# Mutating a minibinder against an Aspergillus PRELI/MSF1 domain protein

The target is a PRELI/MSF1 domain-containing protein from Aspergillus.

Target sequence: MRVFSSTCTFDYSWEEVSAANWRKYCPWNDKSTHVVAVDTLSRAVDADTGVLRTERLITCNQSVPQWVLSLFGGSATSHVYEVSYVDPVSKKVTMCSTNLTWSNVLNVKETVIYQPSPSNPSSTTDFNQEAKITALCGGWQKIKNKVEEASVERFSQNAKKGREGFEAVLEMSRRVFSEQRELESNTLQS

Starting binder: MKKYLLSVREEVYDIDTGKLLSVKNTKEEVPENEMEDVLEKYLPKKEGKGYYLYIQIFPIVEVEE

The predicted pose of the binder on its target:
Amino acid sequence: MRVFSSTCTFDYSWEEVSAANWRKYCPWNDKSTHVVAVDTLSRAVDADTGVLRTERLITCNQSVPQWVLSLFGGSATSHVYEVSYVDPVSKKVTMCSTNLTWSNVLNVKETVIYQPSPSNPSSTTDFNQEAKITALCGGWQKIKNKVEEASVERFSQNAKKGREGFEAVLEMSRRVFSEQRELESNTLQS
Amino acid sequence: MKKYLLSVREEVYDIDTGKLLSVKNTKEEVPENEMEDVLEKYLPKKEGKGYYLYIQIFPIVEVEE
């Protein structure tokens, strides 16, 4: 098992970040073209926490490393299961995901948390990401280590691209919604 | 029985141009025992892109009566 961890701070409020998270696969994100489908499987009030819990199936077209395809003869199409928890009272978004494809070879469990930054909680948001990557293929430990190393590197590259695409959504969201949309945000009373 | 304020924002995009076509914001009070049925109405079956839902729930504290 290898662990990937990443943290950063966005110069956007939690309200901006949480809304951008819902629209992260919209056409404004040119780093998400590998995501071909997002299917919402359920929405429910979580019995333990009282917050909105959402299950999604995410379908991706990504190239995998050639040595993985050679070993297992697989498809470039992959599926990810995601559970999200949105708590606007405590201002916390938690995203938990795992791969459904290649799960007999590799397990990737990811957790992402968005919360206001303590230093400037009205204007900035902390992003915390952790991924646990475990090779499940049999055979020699050297092969397992190589699979885990390659998978951590690919995850790191995709995470960087994902963050860049998300930043673009945040920038566009601020531009589009700060101009003439303040009147529409005041429909809270209707 | 608990109630929730259900806040729903629906956004529609033109998938070819990326233009935001519409935004709809709604709020309603929903009893806890109706939440699953109400949330199920917002279970979109569209593939991928162009329609997005931002849903938040806030517990409503009903003190006395």

All structures here are computer models, and every effect on binding is predicted from them rather than measured.

## M35F + Y52M

What happens when the binder's helical Met35, resting on target Val45, becomes phenylalanine, and its Tyr52, packed against target Tyr25 and Cys26 and hydrogen-bonded to their backbone, becomes methionine?

Predicted binding is far weaker, with no reliable bound arrangement. Methionine cannot replace the tyrosine's hydrogen bonds, though a rigid ring at 35 may also fit poorly.

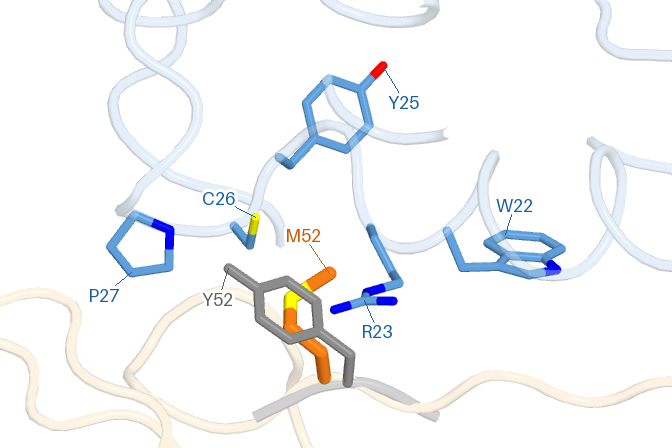
Y52M near target Trp22, Arg23 and Tyr25 to Pro27, with the old side chain gray, the new one orange and target residues blue. These views use one predicted model apiece and draw its polar contacts as dashes; the text goes by what most predictions agree on, which may be fewer bonds.

## Y13F + I60E

Does the binder's Tyr13 need its hydroxyl to sit against target Cys26, Pro27 and Trp28? It becomes phenylalanine, while Ile60, a loop residue without a lasting contact, becomes glutamate.

Predicted binding is stronger, and this design becomes the incumbent. Phe13 keeps all three partners, suggesting that the ring suffices, and Glu60 stays free. Binder Tyr52 gains target Arg23 and Pro59 gains target Val89, while Ile57 loses target Val45 and Val51. Either mutation could be responsible.

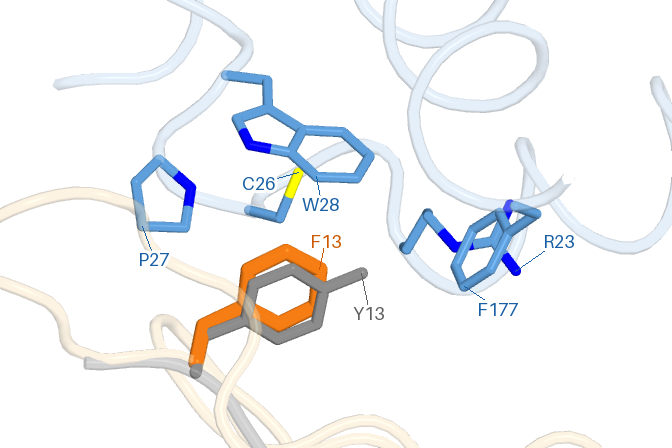
Y13F beside target Cys26, Pro27 and Trp28.

## N25S + K46E

How does the binder respond when Asn25, grazing target Glu184, becomes serine, and Lys46, salt-bridged to target Asp39, becomes glutamate?

The result is much weaker predicted binding and no dependable pose. The charge reversal is the likelier cause, since it sets one acid beside another.

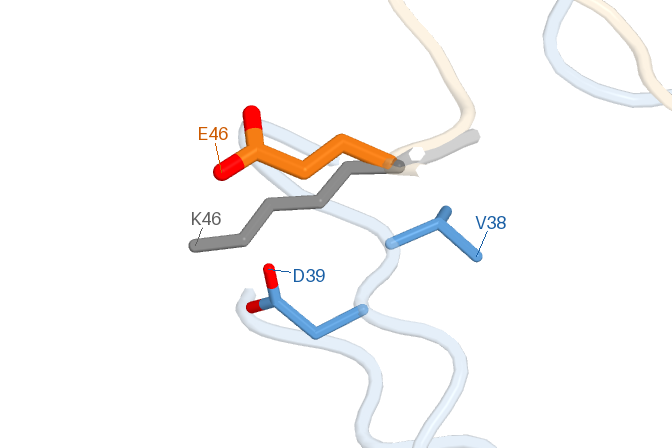
K46E near target Val38 and Asp39.

## Y52K + I57G

Can lysine stand in for binder Tyr52, which lies along target Arg23, Tyr25 and Cys26, while glycine replaces Ile57, which meets target Leu52?

Predicted binding falls far below the incumbent's, and placement becomes uncertain. Lysine would bring positive charge near target Arg23, and glycine removes a hydrophobic contact and may loosen the binder's third strand.

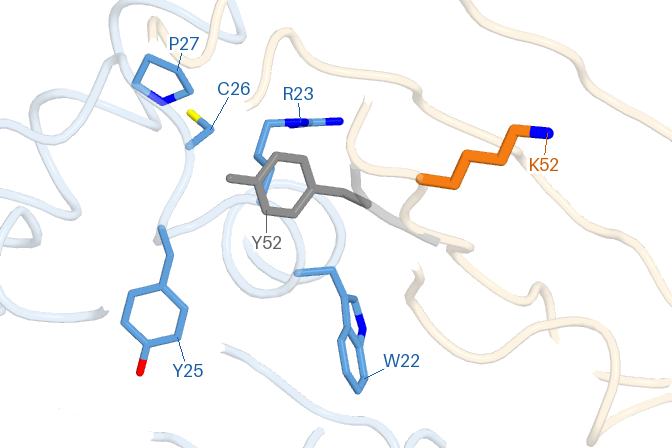
Y52K near target Arg23, Tyr25 and Cys26.

## K49M + L53Y

What comes of putting methionine at the binder's Lys49, a loop residue with no regular partner, and tyrosine at Leu53, which brushes target Arg43?

Predicted binding is weaker. Met49 reaches target Pro27, as does binder Ile15, while Tyr53 only skims target Trp22 and Arg43. Binder Tyr4 gains contacts too, but Phe13 loses target Cys26 and Pro27, and Gly18 loses its backbone hydrogen bond to target Trp28. The new packing seems to displace something more useful.

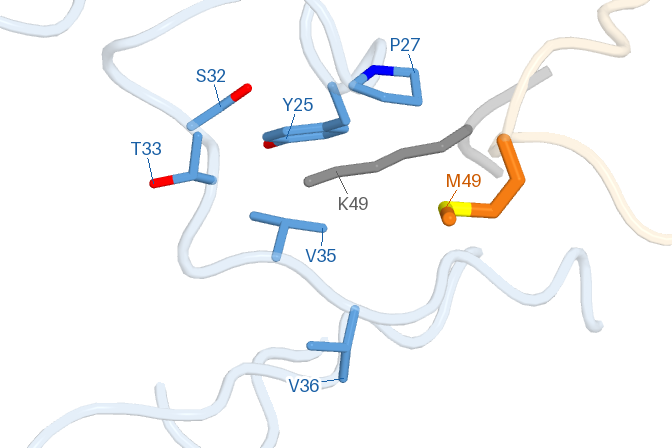
K49M near target Tyr25, Pro27 and Val35.

## G18P + I57N

And if binder Gly18, whose backbone hydrogen-bonds to target Trp28, becomes proline, while Ile57, against target Leu52, becomes asparagine?

This pair makes predicted binding far weaker and leaves the pose unresolved. Proline may distort the glycine loop, and a polar amide is a poor partner for leucine.

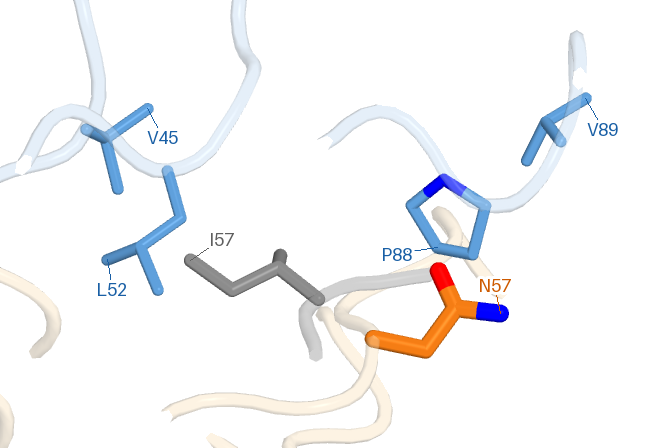
I57N among target Val45, Leu52, Pro88 and Val89.

## V23S + K49Q

How much rides on binder Val23, lightly touching target Phe177, and Lys49, with no steady contact? They become serine and glutamine.

Predicted binding weakens greatly, and no convincing complex emerges. The contacts do not explain so large a loss, though serine may support the binder's second strand less well than valine.

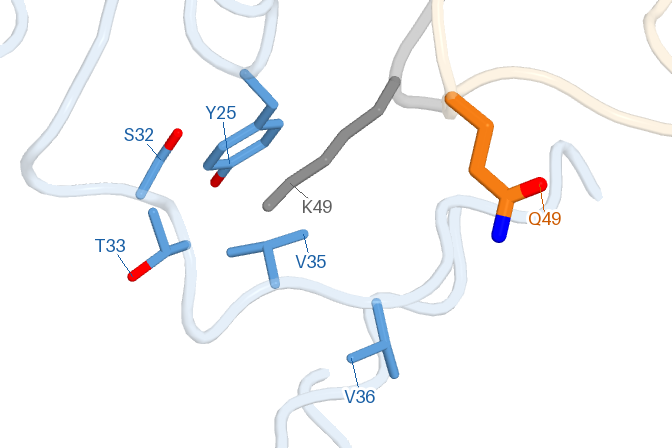
K49Q near target Tyr25, Val35 and Val36.

## L39E + P59K

What does charge do at the binder's helical Leu39, nestled against target Arg43, Ala44 and Leu52, and at Pro59, against target Val89? The mutations install glutamate and lysine, respectively.

With both, predicted binding is far weaker and the binder has no settled position. Despite the nearby arginine, both sites offer largely nonpolar packing, which probably suits charged groups badly.

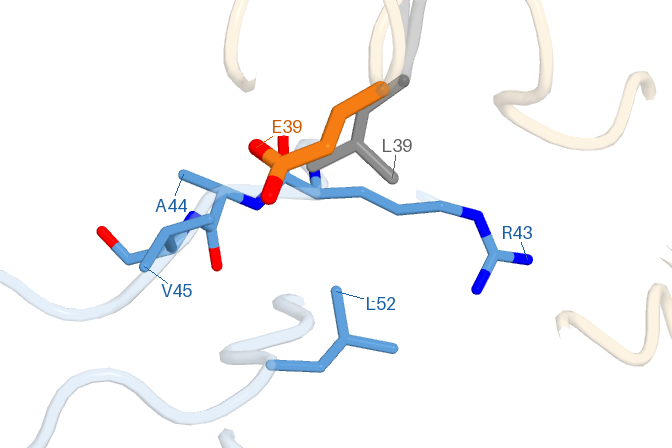
L39E near target Arg43, Ala44, Val45 and Leu52.

## M35Q + Y52H

Can glutamine take over from binder Met35 on target Val45, and histidine from Tyr52 along target Arg23, Tyr25 and Cys26?

The trial gives far weaker predicted binding, without a trustworthy pose. Histidine is aromatic but may be too short to reach the backbone as tyrosine does, and glutamine puts a polar group against valine.

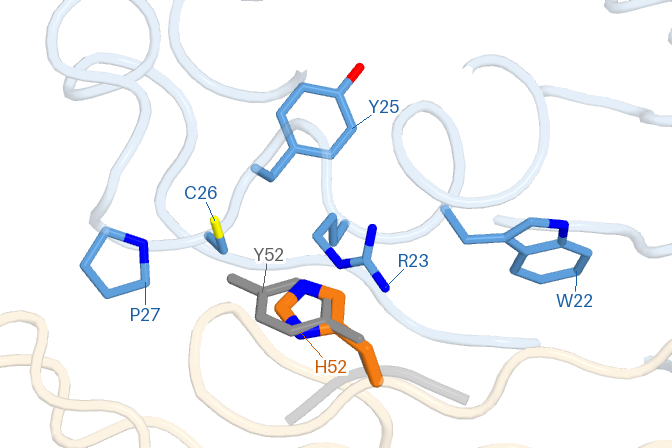
Y52H near target Arg23, Tyr25 and Cys26.

## F13M + L53F

What if the binder trades one ring for another elsewhere? Phe13, on target Cys26, Pro27 and Trp28, becomes methionine, and Leu53, just touching target Arg43, becomes phenylalanine.

Predicted binding drops a long way. Phe53 packs against target Arg43, but Met13 misses target Pro27. Despite gains at binder Arg9 and Ile57, Leu20 leaves target Phe177, Leu39 leaves target Ala44, and Tyr52 loses its hydrogen bond to target Tyr25. A flat ring may suit position 13 better, although both aromatics tried at 53 also accompany losses around Pro27.

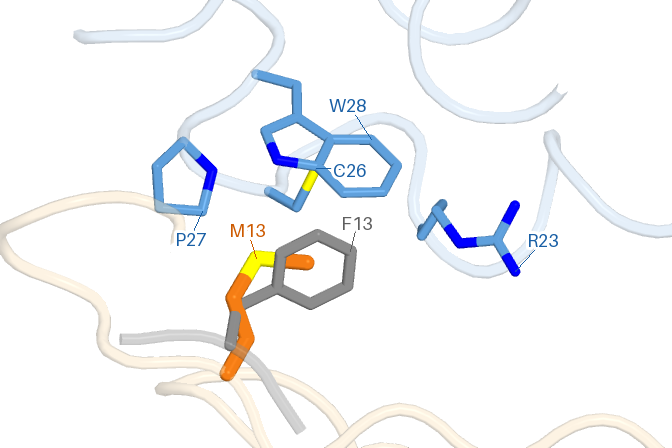
F13M beside target Cys26, Pro27 and Trp28.

## K49V + G50K

Do binder Lys49 and Gly50, loop residues with no persistent target contact, tolerate valine and lysine?

Predicted binding is much weaker, and the model cannot place the binder reliably. No lost contact accounts for this; the loop may need glycine's flexibility to turn into the third strand.

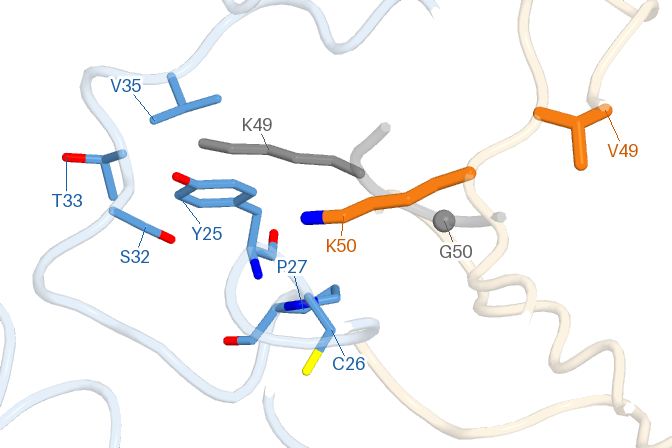
K49V + G50K near target Tyr25, Cys26, Pro27 and Val35.

## L20R + V23S

What follows when binder Leu20, against target Val176 and Phe177, becomes arginine, and Val23, at the edge of that phenylalanine, becomes serine?

Far weaker predicted binding follows, with no clear pose. Both mutations put polar groups at a hydrophobic patch on a target helix. V23S appeared in an earlier large loss, so arginine cannot be singled out.

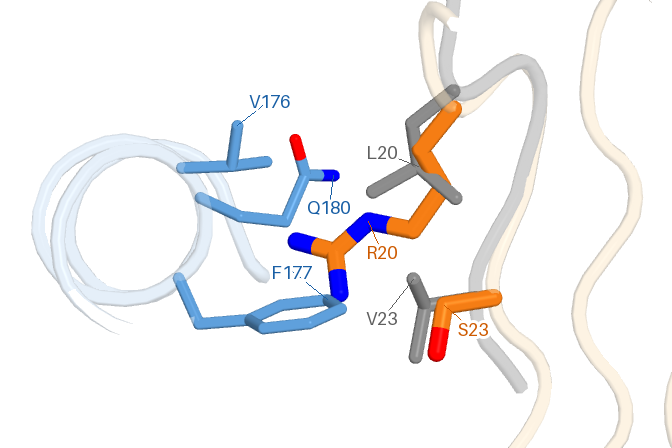
L20R + V23S near target Val176, Phe177 and Gln180.

## Y52E + I57L

Would glutamate suit binder position 52, where tyrosine touches target Arg23, Tyr25 and Cys26, with leucine replacing Ile57 against target Leu52?

Predicted binding is weaker, and the binder adopts a different pose. Glu52 merely grazes target Gln66, while Leu57 meets target Leu71 and Trp140. Losing the tyrosine plausibly releases the original site, though Ile57 changes too.

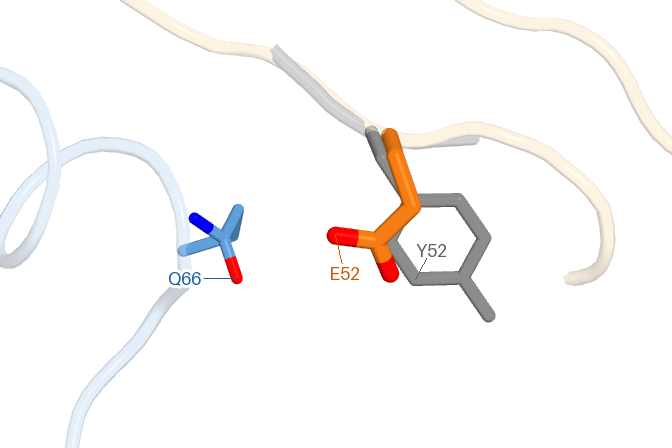
Y52E with target Gln66.

## E47D + I55P

The binder's Glu47 forms salt bridges with target Arg43 and Arg56, a hydrogen bond with Thr40 and a backbone pairing with Val38. What if it becomes aspartate while Ile55, against target Arg43 and Leu52, becomes proline?

Predicted binding is far weaker, with the pose in doubt. Aspartate keeps the charge but shortens the reach, and proline probably disrupts the third strand.

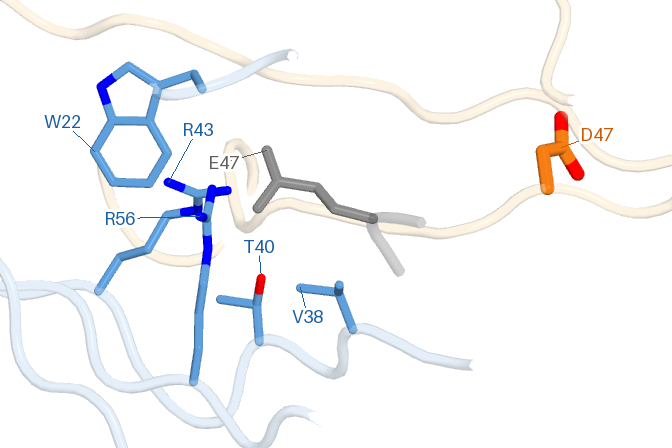
E47D among target Val38, Thr40, Arg43 and Arg56.

## Y42R + Y54W

How does the binder fare with arginine for Tyr42, now only brushing target Arg43, and tryptophan for Tyr54, which hydrogen-bonds to target Ser18 and lies against Ser18, Ala19 and Trp22?

Predicted binding strengthens, and both mutations enter the incumbent. Trp54 gives up the hydrogen bond but keeps the packing and adds target Val86, while Arg42 holds no steady contact. Binder Lys2 and Tyr4 gain hydrogen bonds to the backbone of target Ala47, and the Leu39 backbone gains one to target Arg43. The larger ring may fill its site better, but it is not tested alone.

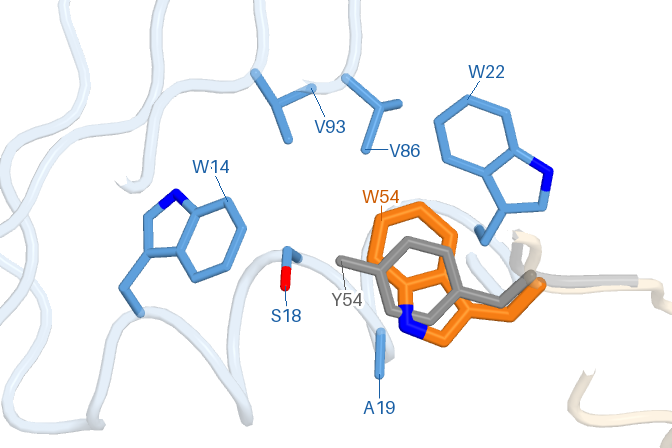
Y54W among target Ser18, Ala19, Trp22 and Val86.

## E47R + I55V

What is the effect of arginine at binder Glu47, which contacts target Val38 and salt-bridges to Arg56, together with valine at Ile55, against target Arg43 and Leu52?

Predicted binding becomes far weaker, and no pose is credible. Arginine would likely repel target Arg56, and valine offers less packing surface.

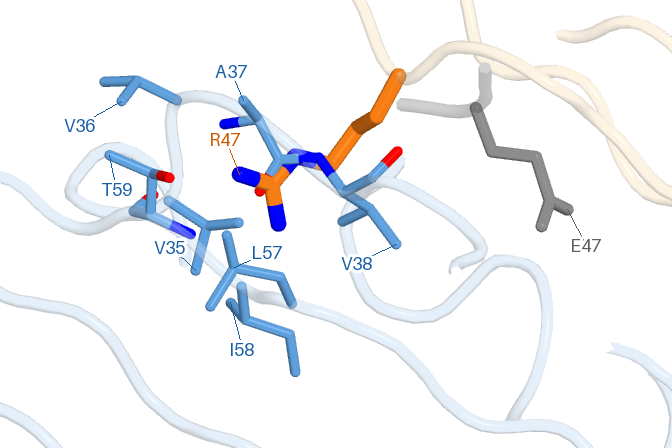
E47R near target Val36, Ala37 and Val38.

## Y4L + I15K

What changes when binder Tyr4, hydrogen-bonded to the backbone of target Ala47, becomes leucine, and Ile15, skimming target Pro27, becomes lysine?

The pair yields stronger predicted binding and is carried forward. Leu4 packs against target Ala47, and Lys15 still only skims Pro27. Binder Lys2 gains a salt bridge to target Asp48, Glu32 meets target Ala47, and Glu47 hydrogen-bonds to target Trp22. The smaller leucine may let the target loop settle closer, though lysine could also contribute.

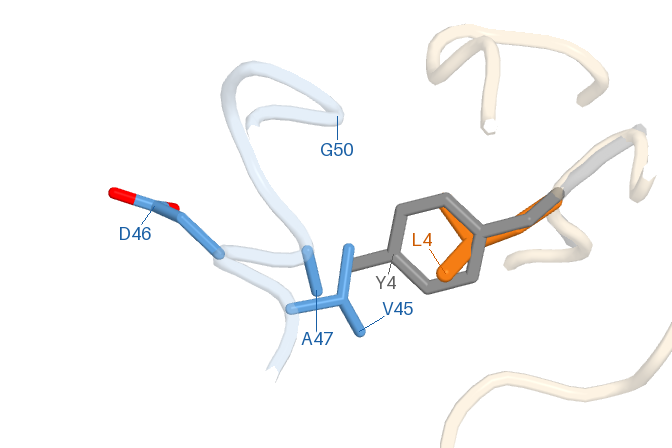
Y4L near target Val45, Asp46, Ala47 and Gly50.

## I55V + P59K

Can the binder take valine at Ile55, against target Arg43 and Leu52, along with lysine at Pro59, against target Thr49, Gly50 and Val89?

Predicted binding is much weaker than the incumbent's, with no secure placement. Valine may leave a gap, and lysine lacks proline's compact, rigid shape. Each has now featured in two large losses, never alone.

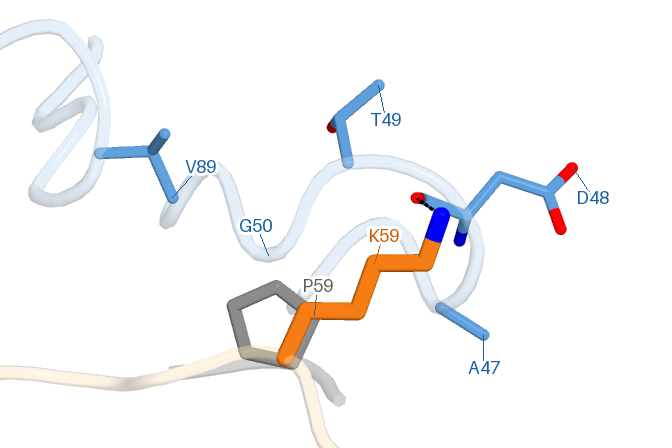
P59K near target Thr49, Gly50 and Val89.

## What does this target want from a binder?

The best design carries Y4L + Y13F + I15K + Y42R + Y54W + I60E. Its predicted binding is far stronger than the starting binder's, and its interface is modelled with confidence.

Final binder: MKKLLLSVREEVFDKDTGKLLSVKNTKEEVPENEMEDVLEKRLPKKEGKGYYLWIQIFPEVEVEE

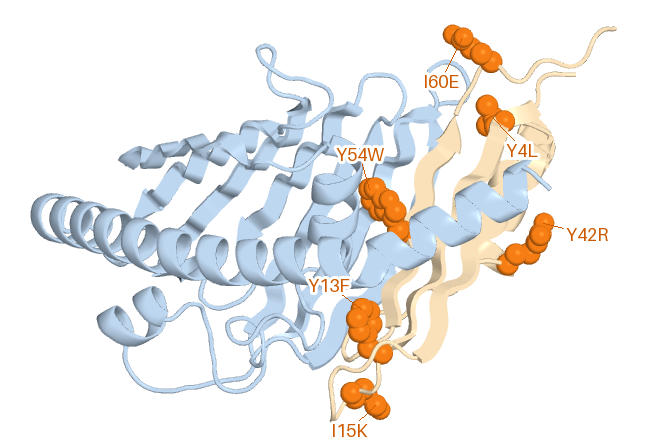
The final complex, with the target pale blue, the binder pale orange and the mutated side chains as orange spheres.

Because mutations come in pairs, single-position preferences remain inferences. The predictions favor aromatics at three binder positions: Phe13 on target Cys26 to Trp28, Tyr52 reaching the backbone of target Tyr25 and Cys26, and Trp54 between target Ser18, Ala19, Trp22 and Val86.

They also favor nonpolar side chains at binder 35, 39, 55 and 57 around target Val45 and Leu52, leucine at 4 by target Ala47, proline at 59 by target Val89, and Leu20 and Val23 on target Phe177. Charges are best kept complementary, with binder Lys2, Glu11, Lys46 and Glu47 facing target Asp48, Arg23, Asp39 and Arg56, respectively.

The predictions argue against reversing the charges at binder 46 and 47, replacing Tyr52, shrinking Ile55, adding a ring at 53, or making the hydrophobic contacts polar. Binder Gly18, Lys49 and Gly50 also look best left alone, since even a loop residue with little contact may help hold the interface in shape.